A nanobody against ribonuclease P protein component 2

The starting design was a 120-residue nanobody that met its target, ribonuclease P protein component 2 of Sulfurisphaera tokodaii, mainly through its CDR2 and CDR3 loops. All complexes here were modelled, and all outcomes were predictions drawn from them, not measurements.

Target: MVIFSYRTRIIYIKKIKNKRDTRAKRYVIFDIISEDNFEIREIEEAVRNSVKELGGKIWLDLSNPKVIMIYNNRGIISTNRIGYKIIIASLPLIKKIKNKEVLLVPRRTTGSLKRAKRLIGIE

Starting nanobody: EVQLVESGGGLVQPGGSLTLSCAASGSSISRYTVAWYRQAPGKKRELVAEIFFSDITNYMDSVKGRFTISRDNAKNSVYLQMNSLRAEDTAVYYCAARRQRVRDTEPPHWGQGTLVTVSS

Predicted structure:
Amino acid sequence: MVIFSYRTRIIYIKKIKNKRDTRAKRYVIFDIISEDNFEIREIEEAVRNSVKELGGKIWLDLSNPKVIMIYNNRGIISTNRIGYKIIIASLPLIKKIKNKEVLLVPRRTTGSLKRAKRLIGIE
Amino acid sequence: EVQLVESGGGLVQPGGSLTLSCAASGSSISRYTVAWYRQAPGKKRELVAEIFFSDITNYMDSVKGRFTISRDNAKNSVYLQMNSLRAEDTAVYYCAARRQRVRDTEPPHWGQGTLVTVSS
């Protein structure tokens, strides 16, 4: 008697579908406004801390923001389809990095790294 | 402080291929954005390709699809694979490394250059 094979296969197929949302890349372009100069790691740490303050460790882990490029006071944060909105909300909340005044201004979000590179002037 | 040495230049026929190497010492190349520049006689130095610390790449329009920049952290080196070479690719090629900051306030670290000549 083989009575569980249909149900087991249906459940397995449903579980496979959810991986695509966490793998869908999004790129947040932002301006960095400050009279002080910062390393990329300092910007990234501030962004991650602001996301954690706003949405907790769960939203930090889901969004997993990484600053992947900075060019001419503009940056690109790599994230995903689930997390880009909390990153956009978190950027303006950052007022100081290393006790120096800064303003991080979200400008655009795109799913295309090529477009993101063009928007910061790399082409 | 990072020091860079280019190699791999030479004479090649149009349509041919060369691989340039940029060997780093004194520091790990993984922390740097590395770029290849070139300068032909009587011309301004121009950016050819770069590989960011995040391994994202950028190319000038005239070399897209023909040139590939890559990084090998184990060998502490960056490479420029040049295919389908043309006479206008003739130049001295320079490797340059810089740390990424919000603003570039320090000059890059330059290598000495390697000559590429594309001629029949």

Numbering is sequential along each chain, and residues are the binder's unless assigned to the target. In CDR2, Phe52, Phe53 and Ile56 covered a hydrophobic surface around target Ile68 and Met69. In CDR3, Arg99 and Arg101 paired with target Glu39, while Val102 and Arg103 hydrogen-bonded to the target loops bearing Asn37 and Asn73. Each mutant was made from, and compared with, the best design so far, called the incumbent.

1. Arg101→Pro replaced a side chain that lay against target Asn37 and formed a salt bridge with target Glu39. If the binder took on this substitution, its engagement was predicted to be severely impaired, so the incumbent stayed. The mutant could not be placed reliably; proline may have distorted the loop as well as removing these contacts.

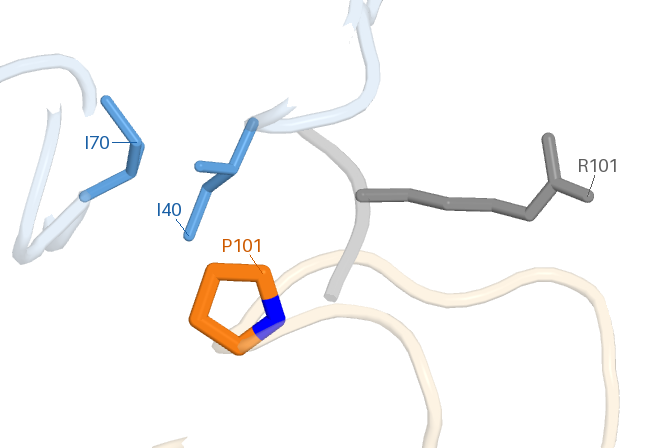
Arg101→Pro near target Ile40 and Ile70, with the old binder overlaid on the new pose, the old side chain gray, the new orange and target residues blue. In every panel, a dashed line is a polar contact in that particular model; some don't hold up in repeat predictions, and the text doesn't count them.

2. Ile56→Phe and Asn58→Val altered CDR2, where Ile56 touched target Ile68, Met69, Leu113 and Lys117, and binder Asn58 touched target Ile122. The predicted outcome was a binder on par with the incumbent, which was retained. Both new side chains kept the same partners, suggesting that extra hydrophobic surface here added little.

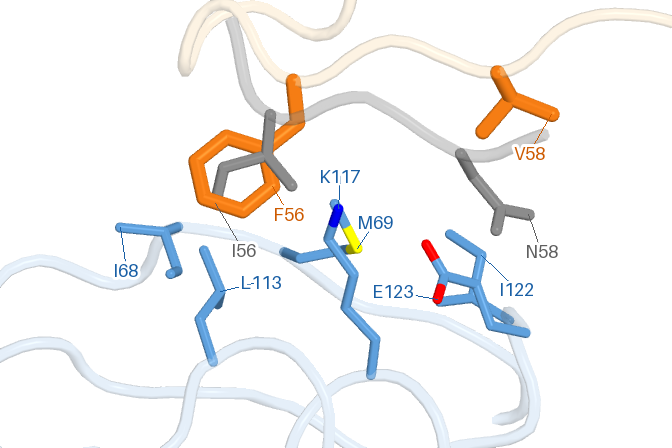
Ile56→Phe and Asn58→Val beside target Ile68, Met69, Leu113, Lys117 and Ile122.

3. Ser28→Pro, Ser54→Gly, Arg101→Gly and Asp104→Ser came together. Ser28 and Asp104 had no steady partners, Ser54 hydrogen-bonded to the backbone of target Ile68, and Arg101 met target Asn37 and Glu39. With these substitutions, predicted binding weakened sharply, and none was kept. No dependable pose emerged, although two glycines could plausibly have loosened both contact loops.

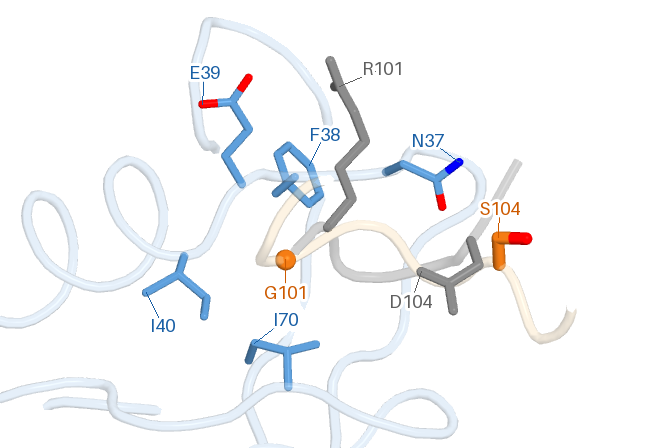
Arg101→Gly and Asp104→Ser with target Asn37, Phe38 and Glu39.

4. Phe53→Ile removed a CDR2 ring that rested on target Ile40 and Ile68. Modelling estimated that it boosted binding, and the mutant became the incumbent. The isoleucine only grazed target Ile40, and Thr57 lost its backbone hydrogen bond to target Lys117, so the contacts did not explain the gain.

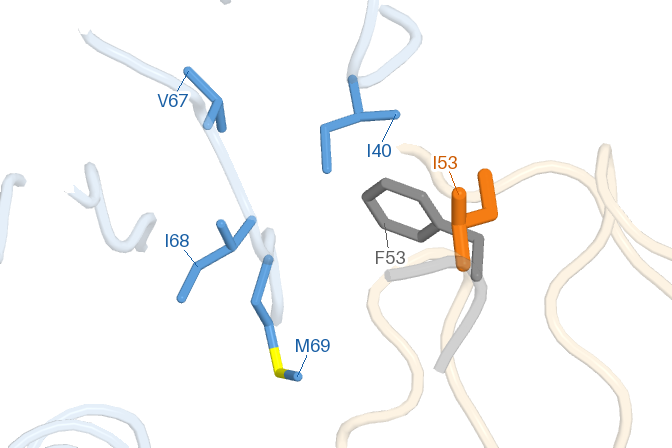
Phe53→Ile beside target Ile40 and Ile68.

5. Thr33→Leu, Ile53→Tyr, Arg98→Leu and Asp104→Pro spanned all three CDRs. Ile53 brushed target Ile40 and Asp104 brushed target Tyr71; the others had no steady contact. Together these substitutions were predicted to favor binding, and all were carried forward. The pose shifted: Leu33 met target Met69, Leu98 met target Tyr71 and Ile122, and Tyr53 lay along the target helix at Ile40, Arg41 and Glu44. Binder Glu50 gained a salt bridge to target Lys117. Broader packing probably helped, but no single substitution could be credited.

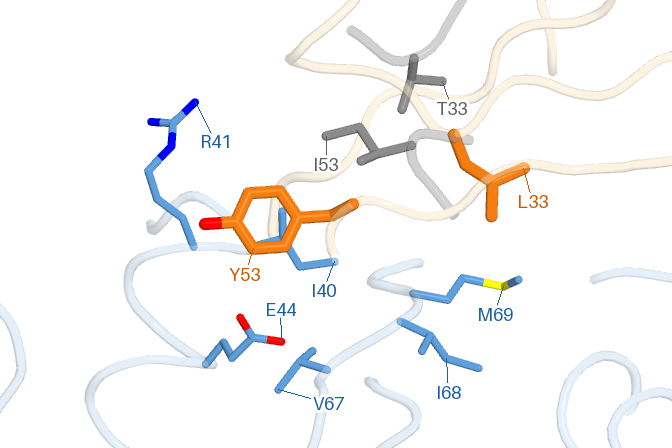
Ile53→Tyr and Thr33→Leu with target Ile40, Arg41, Glu44 and Met69.

6. Ser54→Met and Ile56→Val changed two CDR2 residues that now leaned on target Lys66. What this mutant did to predicted binding was probably to reduce it, and the incumbent stood. Met54 touched target Glu44 and Lys66, and Val56 reached target Ile68, but binder Leu33 and Leu98 lost their packing. Those losses may have outweighed the local gains.

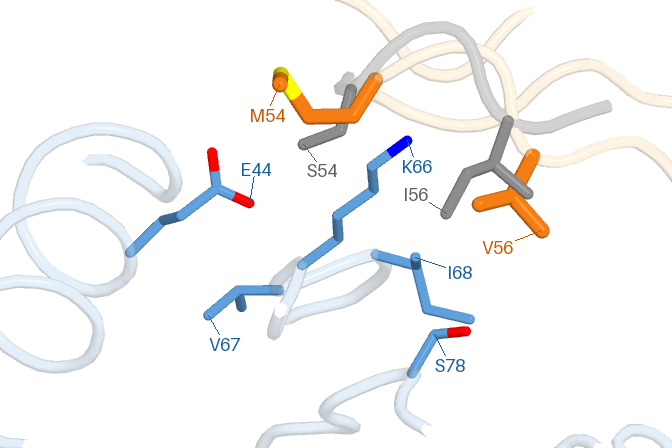
Ser54→Met and Ile56→Val beside target Glu44, Lys66 and Ile68.

7. Ile56→Val was next paired with Arg101→Asn. Ile56 rested on target Lys66, while Arg101 by now only skimmed target Asn37, Phe38, Glu39 and Ile70. If the binder took on both, its engagement was expected to be enhanced, and this mutant became the incumbent. Val56 packed against target Ile68, and Asn101 against target Asn37 and Glu39. The compact amide may have fitted that loop better, although its effect was not isolated.

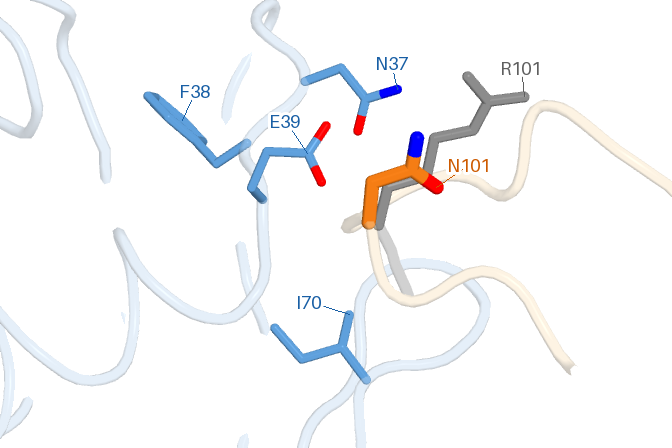
Arg101→Asn beside target Asn37, Phe38 and Glu39.

8. Leu33→Ala, Leu98→Val, Arg99→Lys and Glu106→Asp each shortened a side chain. The first three positions engaged target Met69, Tyr71 and Glu39 respectively; the last had no steady partner. The prediction was a binder far looser than the incumbent, which remained. Val98 still met target Tyr71, but Ala33 scarcely reached target Met69, Lys99 lacked the salt bridge, and Gln100 lost its backbone bond to target Ile40. Insufficient reach was a likely cause.

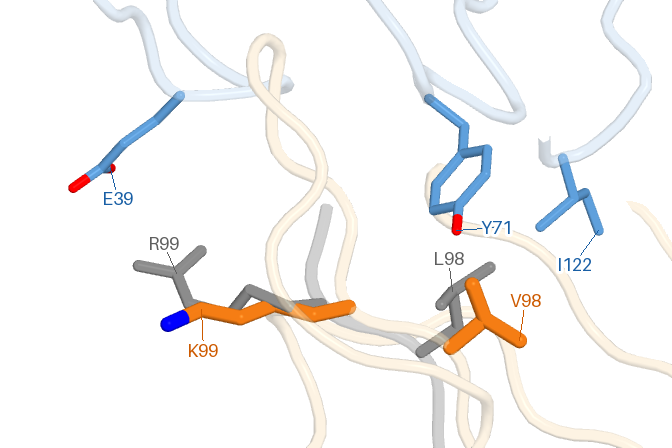
Leu98→Val and Arg99→Lys with target Glu39, Tyr71 and Ile122.

9. Arg103→Asn changed a CDR3 residue hydrogen-bonded to target Glu35, Asp36, Asn37 and Asn73. With this substitution, computed binding held about steady, and arginine was kept. Asn103 bonded to target Asn73 and the backbone of target Ser34 and Asp36, suggesting that hydrogen bonding mattered more here than charge.

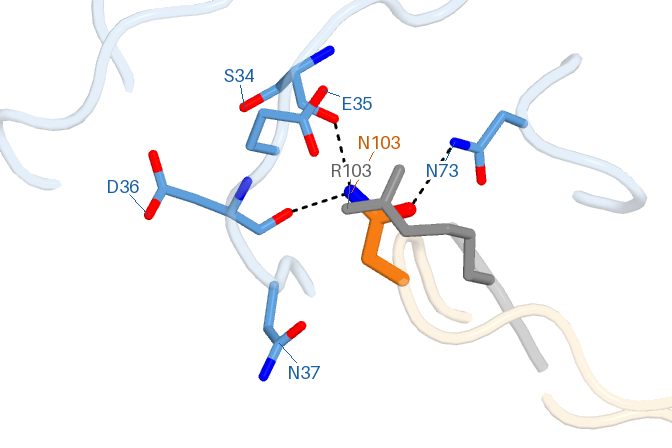
Arg103→Asn among target Ser34, Glu35, Asp36, Asn37 and Asn73.

10. Leu98→Ile, Asn101→Arg, Thr105→Ser and Glu106→Gly all fell in CDR3. Leu98 touched target Tyr71 and Asn101 touched target Asn37 and Glu39; the others lacked steady contacts. Modelling estimated that the set greatly diminished binding, and it was dropped. Ser105 gained hydrogen bonds to target Asn72, but Ile98 made only glancing contact and Arg101 packed against target Glu39 alone. Poorer packing and a more flexible loop may both have contributed.

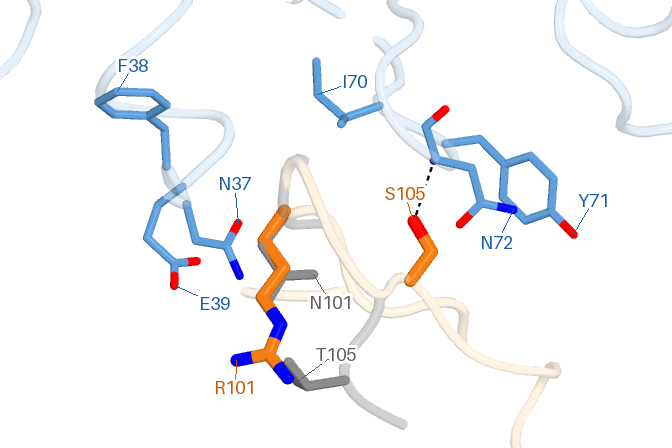
Asn101→Arg and Thr105→Ser with target Asn37, Glu39, Tyr71 and Asn72.

11. Tyr53→Phe and Asn101→Arg altered, respectively, the ring on the target helix and the amide against target Asn37 and Glu39. These interface substitutions were predicted to disfavor binding and were not adopted. Phe53 kept the helix contacts and Arg101 formed a salt bridge with target Glu39, but it no longer packed against target Asn37, and Ser54 lost a hydrogen bond to target Glu44. The added charge pair apparently did not compensate.

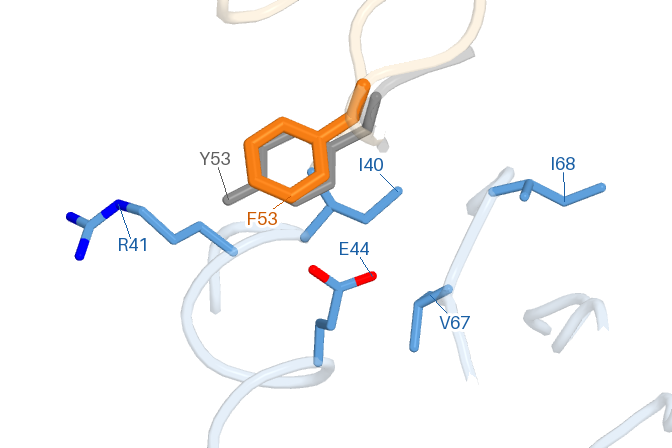
Tyr53→Phe beside target Ile40, Arg41 and Glu44.

12. Tyr53→Trp enlarged the same ring, and Val102→Gln replaced a CDR3 side chain nestled against target Ile32, Phe38 and Asn73. What this mutant did to predicted binding was to reduce it greatly, leaving the incumbent in place. It had no trustworthy pose. Crowding at the helix or a polar group in a largely hydrophobic niche could have been responsible.

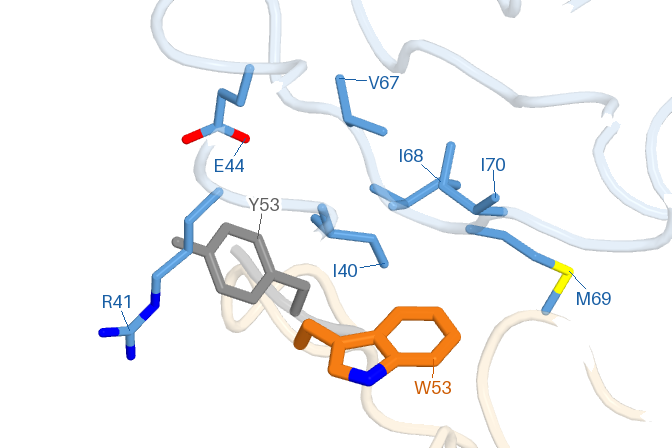
Tyr53→Trp with target Ile40, Arg41, Glu44 and Ile68.

13. Arg103→Tyr and Pro104→Gly replaced the arginine bonded to the target's Asn37 and Asn73 loops and a proline without steady contacts. If the binder took on both, its engagement was expected to be impaired, so neither was kept. Tyr103 reached target Ile32 and Phe38, the incumbent's partners for binder Val102, and Gly104 bonded to the backbone of target Asn72. Binder Tyr53 and Ser54 lost contacts with target Glu44, suggesting that CDR3 had rearranged at the expense of CDR2.

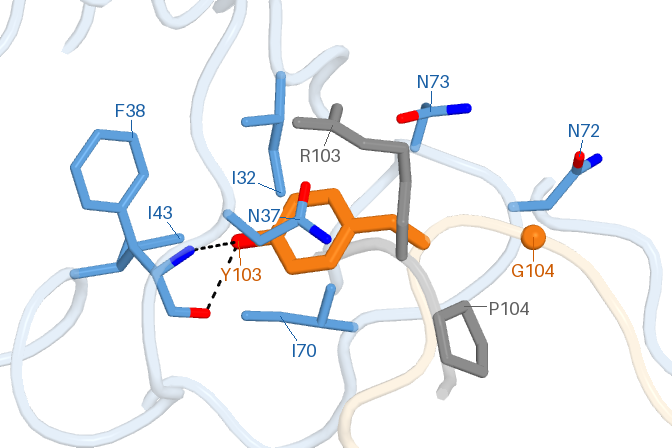
Arg103→Tyr and Pro104→Gly with target Ile32, Phe38, Asn72 and Asn73.

14. Phe52→Leu, Tyr53→Phe, Arg99→Lys and Pro104→Ser involved both main loops. Phe52 covered target Ile68, Met69 and Leu113; Tyr53 lay on the helix; Arg99 paired with target Glu39; Pro104 had no steady partner. The computed outcome was a binder far looser than the incumbent, which stayed. Phe53 and Ser104 gained backbone hydrogen bonds, but Leu52 retained only target Ile68, Lys99 made no salt bridge, and Gln100 lost its hold on target Ile40. These losses probably dominated.

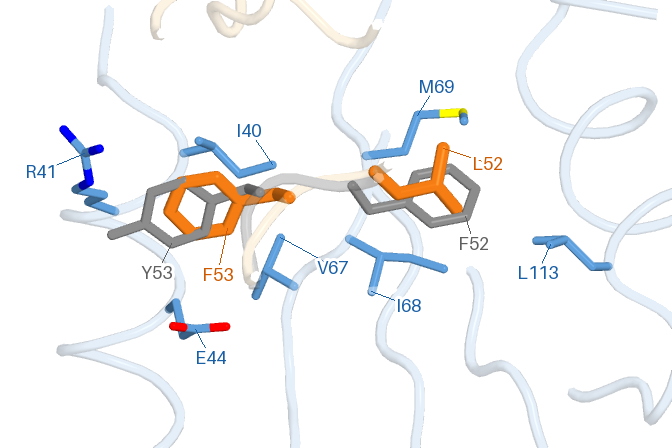
Tyr53→Phe and Phe52→Leu with target Ile40, Ile68, Met69 and Leu113.

15. Val102→Phe enlarged the residue that sat against target Ile32, Phe38 and Asn73 and bonded through its backbone to target Asn37, Phe38 and Asn73. With this substitution, predicted binding weakened, and valine was retained. Phe102 lay against target Ile32, Asp36 and Asn37, keeping only the backbone bond to target Asn73, while Arg99 lost its salt bridge. The ring was probably too large to let the loop seat closely.

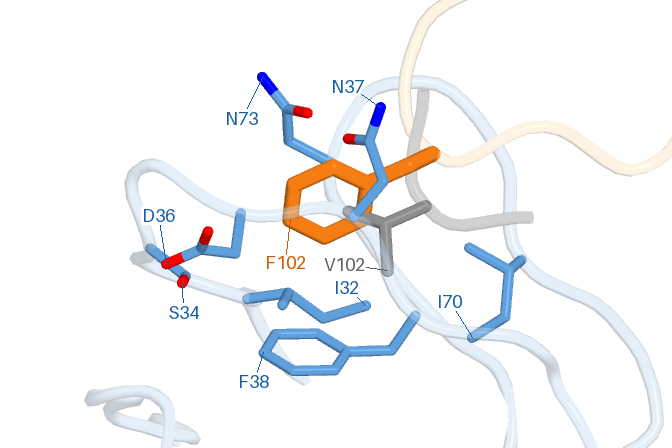
Val102→Phe among target Ile32, Asp36, Asn37, Phe38 and Asn73.

The best design was mutant 7, which differed from the start by Thr33→Leu, Phe53→Tyr, Ile56→Val, Arg98→Leu, Arg101→Asn and Asp104→Pro. It was predicted to bind far better than the starting nanobody, with moderate confidence in its modelled interface.

Final nanobody: EVQLVESGGGLVQPGGSLTLSCAASGSSISRYLVAWYRQAPGKKRELVAEIFYSDVTNYMDSVKGRFTISRDNAKNSVYLQMNSLRAEDTAVYYCAALRQNVRPTEPPHWGQGTLVTVSS

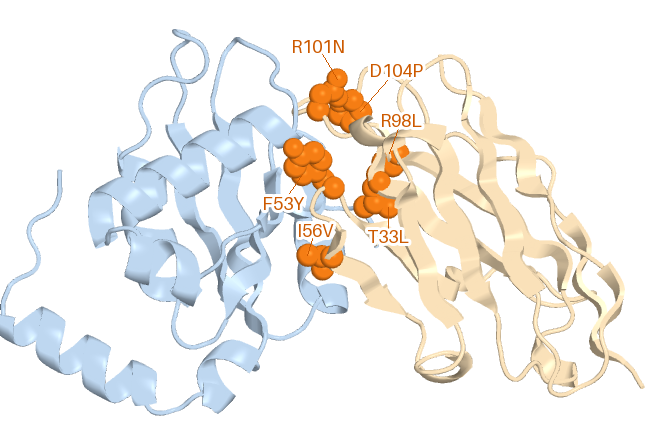
The final complex, with the target pale blue, the binder pale orange and side chains that differ from the start as orange spheres.

The predictions favored a binder that combined hydrophobic packing with close backbone pairing. Leu33, Phe52, Val56 and Leu98 covered the target strand from Ile68 to Tyr71, and binder Tyr53 lay on the neighboring helix. Salt bridges joined Glu50 to target Lys117 and Arg99 to target Glu39. In CDR3, the favored arrangement had backbone bonds from Gln100 and Val102, a compact polar residue at 101, a small hydrophobic one at 102, and a hydrogen-bonding arginine or asparagine at 103.

The clearest thing to avoid was a bulky ring at binder position 102, along with proline at 101, since each was tested alone. Glycine at 101, a return to arginine there, lysine at 99, glutamine at 102 and smaller side chains at 33, 52 or 98 than those of the final design were also disfavored, though only in combination with other substitutions.